# Substitutions in a minibinder against a HicB family antitoxin

The binder covered a mixed surface on the type II toxin-antitoxin system HicB family antitoxin of *Lentilactobacillus hilgardii*: a loop and strand bearing phenylalanines, a helix lined with acidic residues, and a partly hydrophobic stretch near the C terminus.

Target sequence: MMTYLYYALLTFNPEGQVEVTFPDLGFAAATFGNDVPDALHMAHDALEGYLLTSEDYNDKLPDTSDPRTIEHGKDQFLVPIEVNTTIAREREDEEKERLHLAKAVYKSKSPILTNPKDIEKYLSEDDNKNHPQ

Starting binder sequence: STVIDFHLGPRQAPKADNIRMIATKDVEEYGLSDNVRVSVEKSPDGSTAILTFVARIDSEDDRRKVHPILRNVMRILRQ

A model of the two together, with the target as the first chain:
């Protein structure tokens, strides 16, 4: 069971959206929301995906910075985001089943790329087979 | 080259420009700007869009870097 914490930097933009970055992760897991509650949900979801990918590839993760050292402007603020990857992976597995069902029912053309084997298979096929219909 | 199309319905089409911008910055962060291009084509009435990645994936390292970019796009779109 793995639990992680990283600080999300939320930025109010001129269009009224809330942009999300994670300073310790570079631009990885960046996302956005229509308002602060939406941005918090999106931040948690994006961090889940990043951490699951890192675990899937056994990548080394950066340390979490002391938030007092993270600079931000007047239109920005920090929020601690905590992820349990056991729970996140269970949630992703349930969502993958729902997306497969929706794809079959609504004939969605978008690919479902949730784990390394799926992406590796998709990208390693020839060009004619790699373009989903 | 590999072409990956994400088909955005009316709920997600307004997000298309933001997603393209995020994906483009993510591609730049991973050093893949010469290998991966991200574009958006909107329907005439703006109710749908296609977000397209055109990727030349020449190594296992490049494939490993592309995965988190695509996974993040998928997570944005499922909302």
């Amino acid at each position: 069971m793995m639990t992680y914490l990283y600080y999300a930097l939320l930025t109010f933009n001129p269009e009224g959206q809330v942009e999300v970055t994670f300073p310790d992760l570079g631009f990885a897991a960046a996302t956005f929301g229509n308002d602060v509650p939406d941005a918090l949900h999106m931040a948690h979801d994006a961090l889940e995906g990043y951490l699951l990918t890192s675990e899937d590839y056994n990548d080394k993760l950066p340390d979490t910075s002391d938030p007092r050292t993270i600079e931000h402007g007047k239109d920005q603020f920090l929020v601690p985001i905590e992820v349990n990857t056991t729970i996140a992976r269970e949630r992703e597995d349930e969502e993958k089943e729902r997306l497969h069902l929706a794809k079959a029912v609504y004939k969605s053309k978008s690919p479902i790329l949730t784990n390394p084997k799926d992406i590796e298979k998709y990208l390693s096929e020839d060009d004619n087979k790699n373009h989903p219909q | 080259s590999t072409v990956i199309d994400f088909h955005l319905g009316p709920r997600q089409a307004p997000k298309a420009d933001n997603i393209r911008m995020i994906a483009t910055k993510d591609v730049e962060e991973y050093g893949l700007s010469d290998n991966v291009r991200v574009s958006v084509e909107k329907s005439p009435d703006g109710s749908t869009a296609i977000l397209t990645f055109v990727a030349r994936i020449d190594s296992e390292d490049d494939r490993r870097k592309v995965h988190p970019i695509l996974r993040n796009v998928m997570r944005i779109l499922r909302q």

The first helix of the 79-residue binder lay against target Phe27 and Phe32. Its second helix ran along target residues 42 to 57, and its first strand met the C-terminal region. All structures and outcomes were computed rather than measured, with changes in binding inferred from each predicted interface. Each step was compared with the parent sequence, the best design up to that point. Substituted positions always belong to the binder.

## 1. Val3 to Leu

Val3, which rested against target His131 from the first strand, was changed to Leu. The variant matched the parent sequence in silico and was not kept. Leu only grazed target Tyr122, Asp126 and Asn130, suggesting that the extra carbon found no pocket to fill.

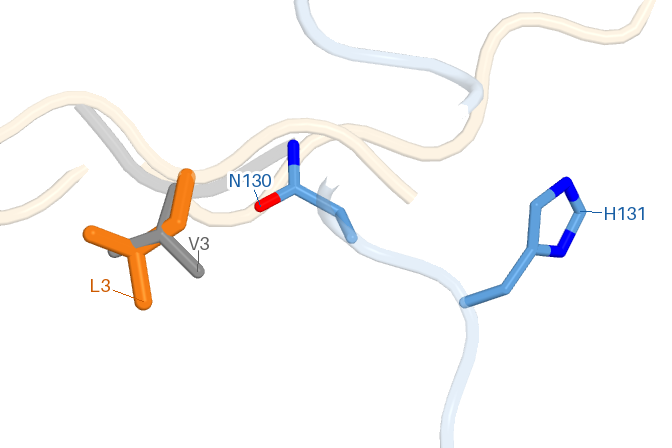
Val3 to Leu, with the old side chain in gray, the new one in orange, and target Asn130 and His131 in blue. The close-ups each come from a single predicted structure, whose polar contacts are dashed; only those that persist from model to model count as bonds in the text.

## 2. His7 to Arg and Glu29 to Arg

In the first strand, His7 touched target Lys109 and made a backbone hydrogen bond to Ser110, while first-helix Glu29 touched target Phe27. With Arg at both positions, the design greatly underperformed in silico. The binder shifted, and Arg7 held no stable contact, although Arg29 lay against target Gly26 and Phe27. Positive charge near target Lys109 may have been unfavorable, but neither substitution was tested alone.

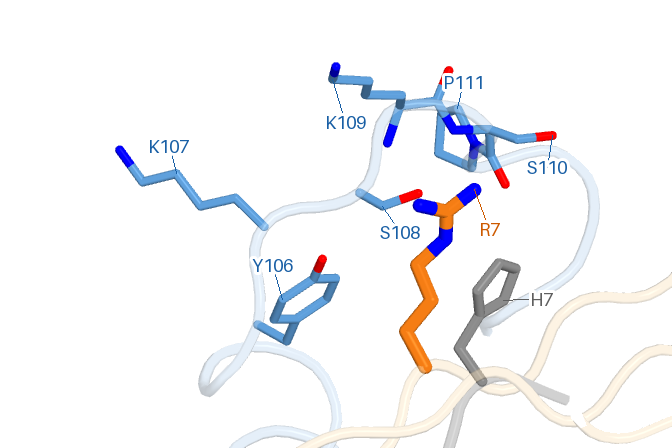
His7 to Arg, with target residues Tyr106 to Pro111.

## 3. Arg78 to Gly

Arg78, in the binder's tail, formed a salt bridge with target Asp45 and contacted Glu95. The Gly variant underperformed by a wide margin in silico. Both contacts vanished, the binder moved, and its first strand lost hold of target Lys109, Ser110 and His131. The arginine probably tethered the tail to this acidic patch.

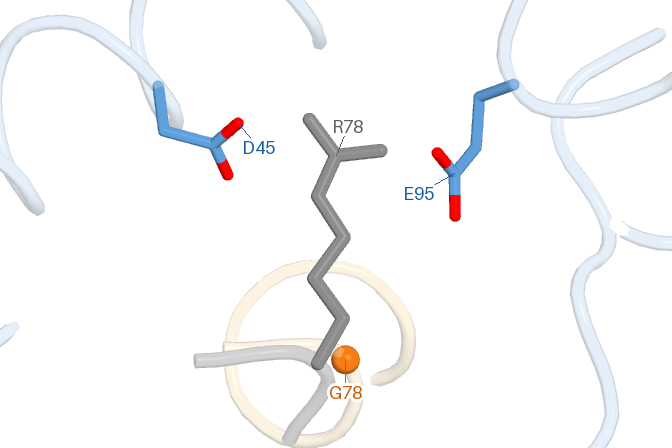
Arg78 to Gly, beside target Asp45 and Glu95.

## 4. His7 to Phe and His67 to Gln

His7 adjoined target Lys109 and Ser110. His67, in the second helix, hydrogen-bonded to target Tyr57 and also touched Pro116 and Ile119. In silico, replacing both made the design underperform severely. The binder could not be placed reliably, so no contacts were available to explain the loss.

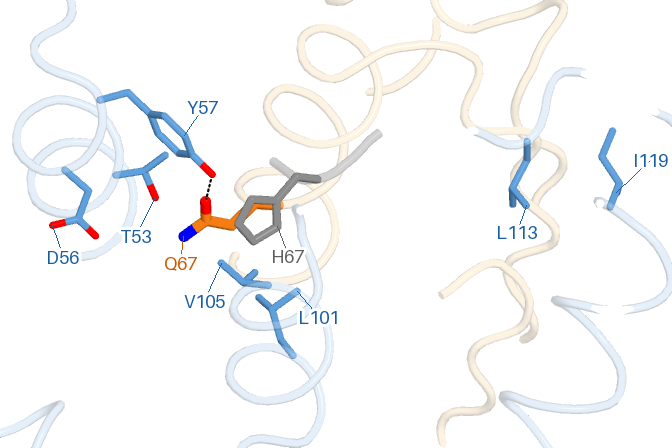
His67 to Gln, among target residues including Thr53, Tyr57 and Ile119.

## 5. Arg75 to Tyr

From the second helix, Arg75 formed salt bridges with target Asp45, Glu48 and Glu92. Tyr at this position underperformed the parent sequence in silico. The ring occupied the same site and hydrogen-bonded to target Glu92, but could not form salt bridges. This acidic cluster appeared to favor positive charge over neutral bulk.

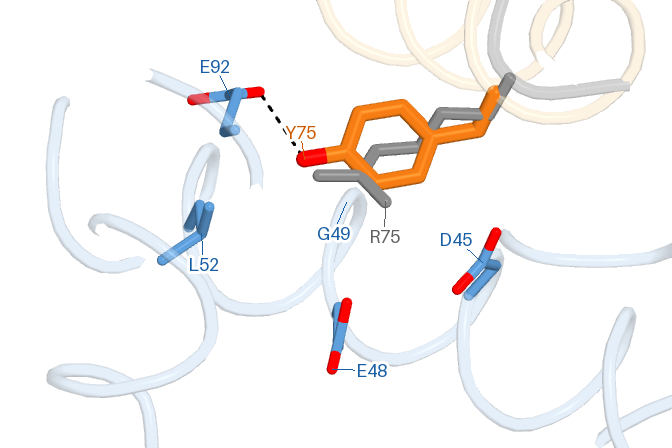
Arg75 to Tyr, facing target Asp45, Glu48, Gly49, Leu52 and Glu92.

## 6. Arg64 to Val and Ile76 to Leu

Near opposite ends of the second helix, Arg64 engaged target Tyr57 and Asp59, and Ile76 nestled against target Phe32 and Met42. The double substitution underperformed heavily in silico and left the binder's placement uncertain. Val could not have kept the salt bridge to target Asp59, a plausible cost, although the different shape of Leu may also have mattered.

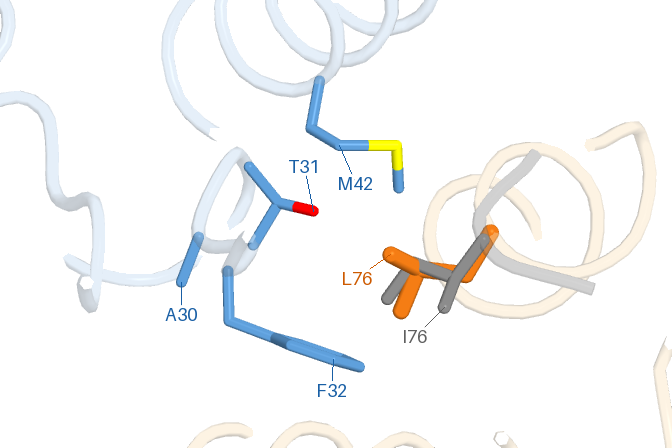
Ile76 to Leu, with target Ala30, Thr31, Phe32 and Met42.

## 7. Val3 to Thr and Lys25 to Gln

Val3 contacted target His131, and first-helix Lys25 lay against target Phe27. This pair of substitutions underperformed in silico. Thr3 merely brushed target Tyr122 and Gln25 still reached target Phe27, while binder Leu70 and Met74 lost contact with target Leu113 and Ile112, respectively. These distant changes did not reveal which substitution was responsible.

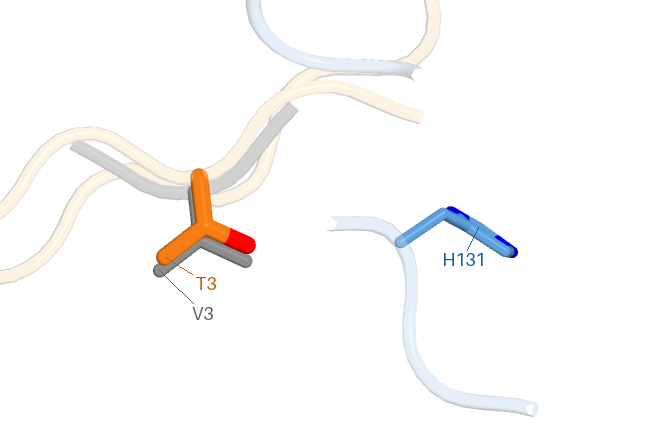
Val3 to Thr, near target His131.

## 8. His67 to Phe

His67, hydrogen-bonded to target Tyr57 and touching Pro116 and Ile119, was replaced on its own. In silico the result was level with the parent sequence, which was retained. The binder shifted, and Phe settled against target Thr53 and Tyr57. Aromatic packing may have compensated for the missing hydrogen bond.

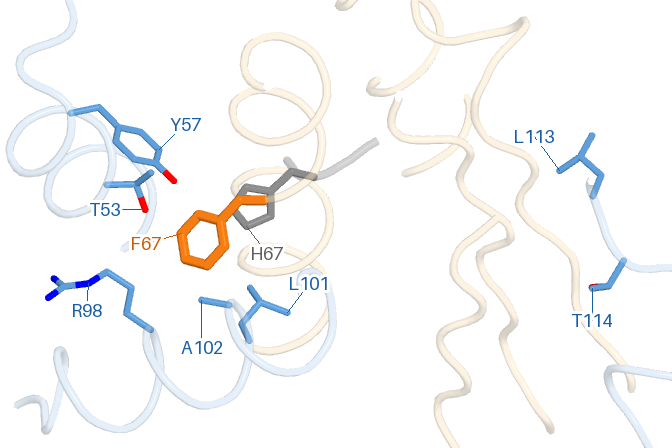
His67 to Phe, among target residues including Thr53, Tyr57 and Leu113.

## 9. Arg64 to Val and Arg75 to His

Arg64 paired with target Asp59, and Arg75 with target Asp45, Glu48 and Glu92. Substituting both gave a design that greatly underperformed in silico. No dependable arrangement of the complex emerged. Losing salt bridges at both ends of the second helix was a likely cause, though the share of each was unknown.

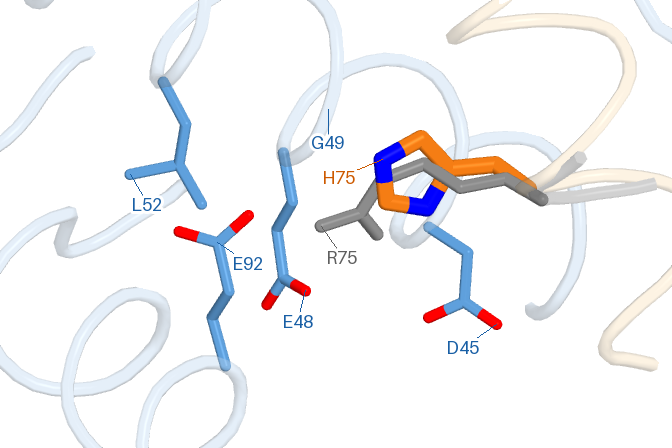
Arg75 to His, with target Asp45, Glu48, Gly49, Leu52 and Glu92.

## 10. Val3 to Thr and Gln79 to Asn

Val3 touched target His131, and the terminal Gln79 touched target Met42. The variant outperformed in silico and became the parent sequence, carrying both substitutions forward. Asn79 kept the Met42 contact and added hydrogen bonds to target His41 and Asp45, whereas Thr3 scarcely reached target Tyr122. The shorter amide may have suited these polar partners, but its effect was not isolated.

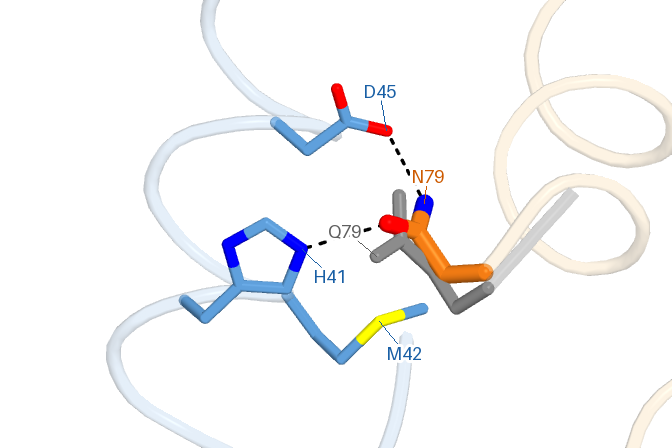
Gln79 to Asn, beside target His41, Met42 and Asp45.

## 11. Ile19 to Phe and Glu29 to Thr

In the parent's first helix, Ile19 lightly touched target Phe32, and Glu29 lay against target Phe27 and hydrogen-bonded to its backbone. By a large margin, the substituted design underperformed in silico. Phe19 met target Phe32, and Thr29 still touched target Phe27 but without the hydrogen bond. That loss, or poor accommodation of either new residue in the helix, may have outweighed the added packing.

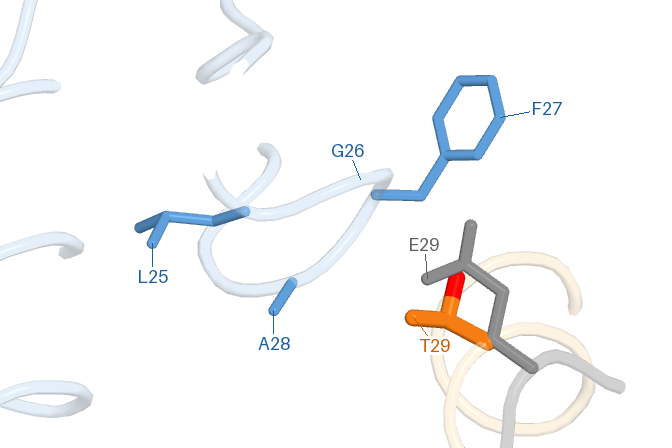
Glu29 to Thr, with target residues Leu25 to Ala28.

## 12. Thr3 to Met and Asn72 to Phe

Thr3 made only glancing contact with target Tyr122, while second-helix Asn72 hydrogen-bonded to the backbone of target Ala30. The combination underperformed sharply in silico, and its binding mode was unresolved. Phe could not supply that hydrogen bond and may have crowded the target backbone, although Met3 could also have contributed.

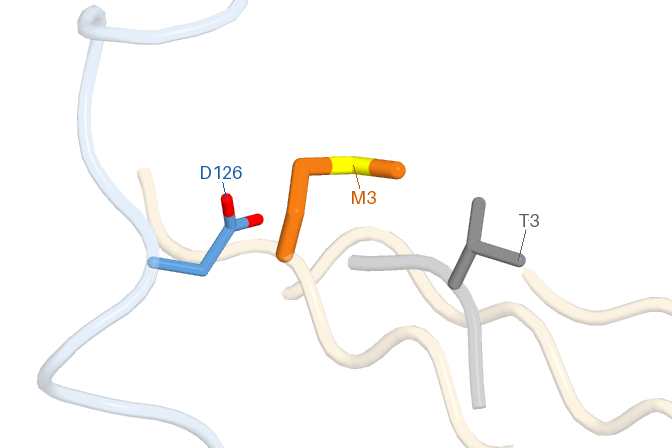
Thr3 to Met, laid onto the earlier design's pose, with target Asp126.

## 13. Arg71 to Pro

Arg71, in the middle of the second helix, formed salt bridges with target Asp56 and Glu92 and hydrogen bonds with Thr53 and the Thr114 backbone. In silico, the Pro variant drastically underperformed the parent sequence. It could not be positioned with confidence. Proline lacks the charged group behind those interactions and probably distorted the helix as well.

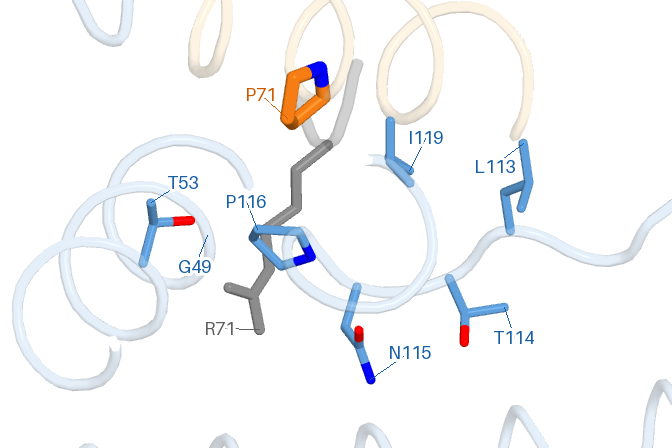
Arg71 to Pro, among target residues including Gly49, Thr53, Thr114 and Asn115.

## 14. Ile22 to Arg and Pro68 to Ser

First-helix Ile22 sat against target Phe27, Ala30, Thr31 and Phe32, and second-helix Pro68 against target Thr53. Together the substitutions underperformed badly in silico. In a displaced binder, Arg22 retained only target Ala30, and Ser68 hardly reached target Tyr50 and Thr53. A long charged side chain probably fitted the largely nonpolar patch poorly, but Ser68 may have shared the blame.

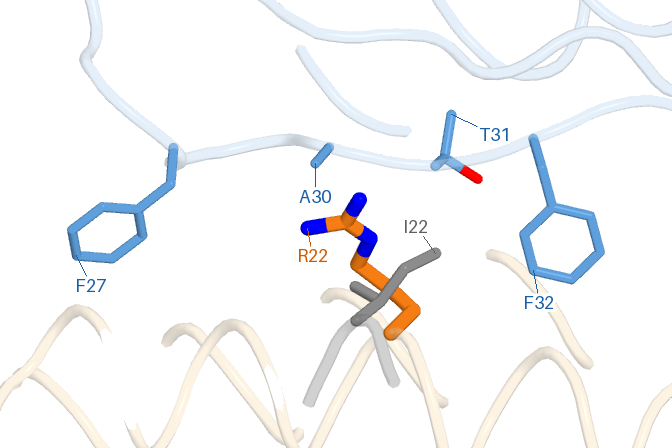
Ile22 to Arg, against target Phe27, Ala30, Thr31 and Phe32.

## 15. Arg71 to Gly

Arg71, which bridged target Asp56 and Glu92 and lay along Leu52 and Asn115, was changed to Gly. This design underperformed greatly in silico. Gly barely approached target Ile119, the binder shifted, and its Pro68 left target Thr53. As with Pro, loss of the arginine's polar network was the likely cause, perhaps compounded by a less stable helix.

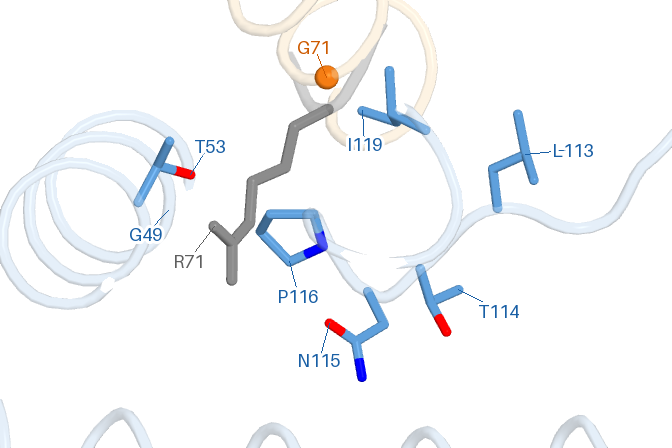
Arg71 to Gly, among target residues including Thr53, Thr114, Asn115 and Ile119.

## 16. Ile22 to Val

Ile22, in contact with target Phe27, Ala30, Thr31 and Phe32, was shortened to Val. Performance in silico was essentially unchanged, and Ile stayed in the parent sequence. Val lost target Phe27 but kept the other contacts, suggesting that a smaller branched hydrophobic residue was sufficient.

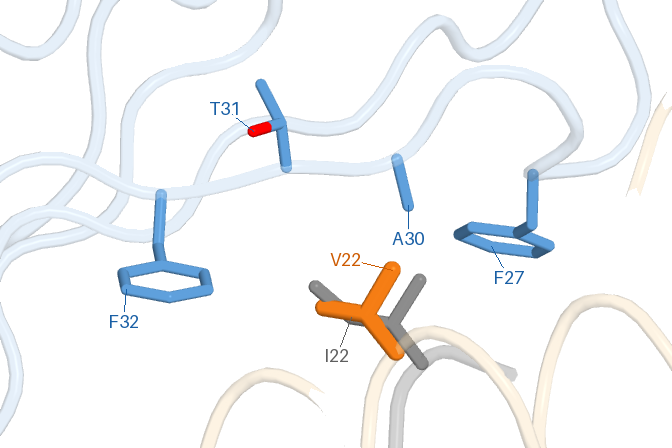
Ile22 to Val, with target Phe27, Ala30, Thr31 and Phe32.

## 17. Asp26 to Ala

Asp26, in the first helix, only skimmed target Phe27 and Ala28. With Ala in its place, the design outperformed in silico and became the parent sequence. Ala packed against both residues, and binder Thr2 gained hydrogen bonds to the backbone of target Leu123 and Glu125. Removing a carboxylate, which is costly to bury, probably let the helix sit better on this nonpolar loop.

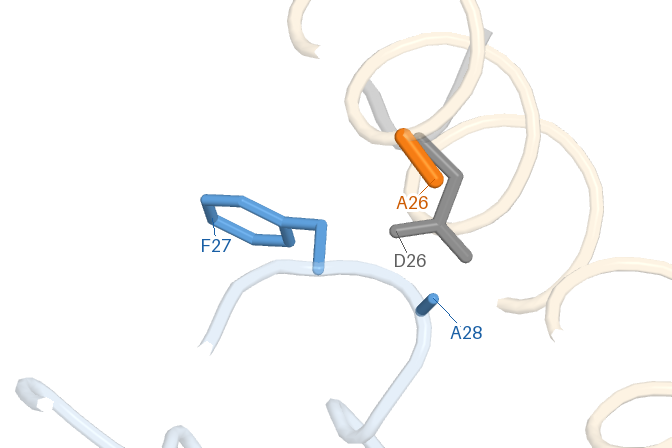
Asp26 to Ala, beside target Phe27 and Ala28.

## 18. Pro68 to Tyr and Asn79 to Leu

Pro68 touched target Ala28 and Thr53, while Asn79 hydrogen-bonded to target His41 and Asp45 and contacted Met42. The pair outperformed the parent sequence in silico, and both substitutions were kept. Tyr68 spread across target Tyr50, Thr53 and Ser54 and hydrogen-bonded to Asp59. Leu79 gave up the earlier contacts and only brushed target Leu99, Leu113 and Thr114. Broader packing and removal of a helical proline may have outweighed that loss, although neither substitution was tested separately.

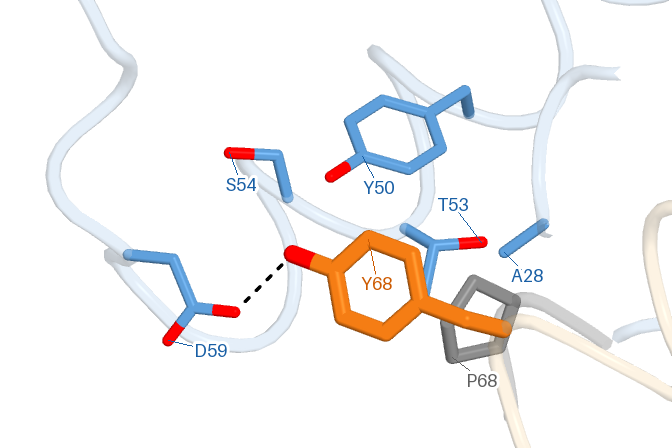
Pro68 to Tyr, with target Ala28, Tyr50, Thr53, Ser54 and Asp59.

## The resulting design and the target's preferences

The best design came from step 18 and far outperformed the start in silico, with a confidently predicted interface. Its net substitutions were Val3 to Thr, Asp26 to Ala, Pro68 to Tyr and Gln79 to Leu.

Final binder sequence: STTIDFHLGPRQAPKADNIRMIATKAVEEYGLSDNVRVSVEKSPDGSTAILTFVARIDSEDDRRKVHYILRNVMRILRL

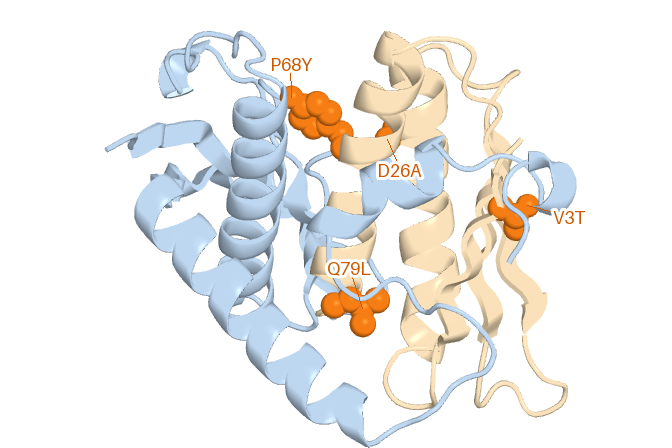
The final complex, with the target in pale blue, the binder in pale orange and the side chains that differ from the start as orange spheres.

The predictions favored arginines facing the target's acidic residues. Binder Arg71 and Arg75 paired with the group formed by target Asp45, Glu48, Asp56 and Glu92, and every replacement tried was costly. Arg78 also mattered in the starting design, although it was not among the final contacts.

Against the target surface from Phe27 to Phe32, the predictions favored compact nonpolar binder residues: Ile or Val at 22, and Ala over Asp at 26. Along the target helix, His and Phe served about equally at binder position 67. Tyr68 appeared useful, as did retaining Arg64, Asn72 and Ile76, but this evidence came only from paired substitutions. Binder positions 3 and 79 ended at the margin of the interface, with no clear side-chain requirement.

For predicted binding, the changes to avoid were removal of the anchoring arginines, Pro or Gly at binder position 71 and, less certainly, charge at 22 or a bulky ring at 72.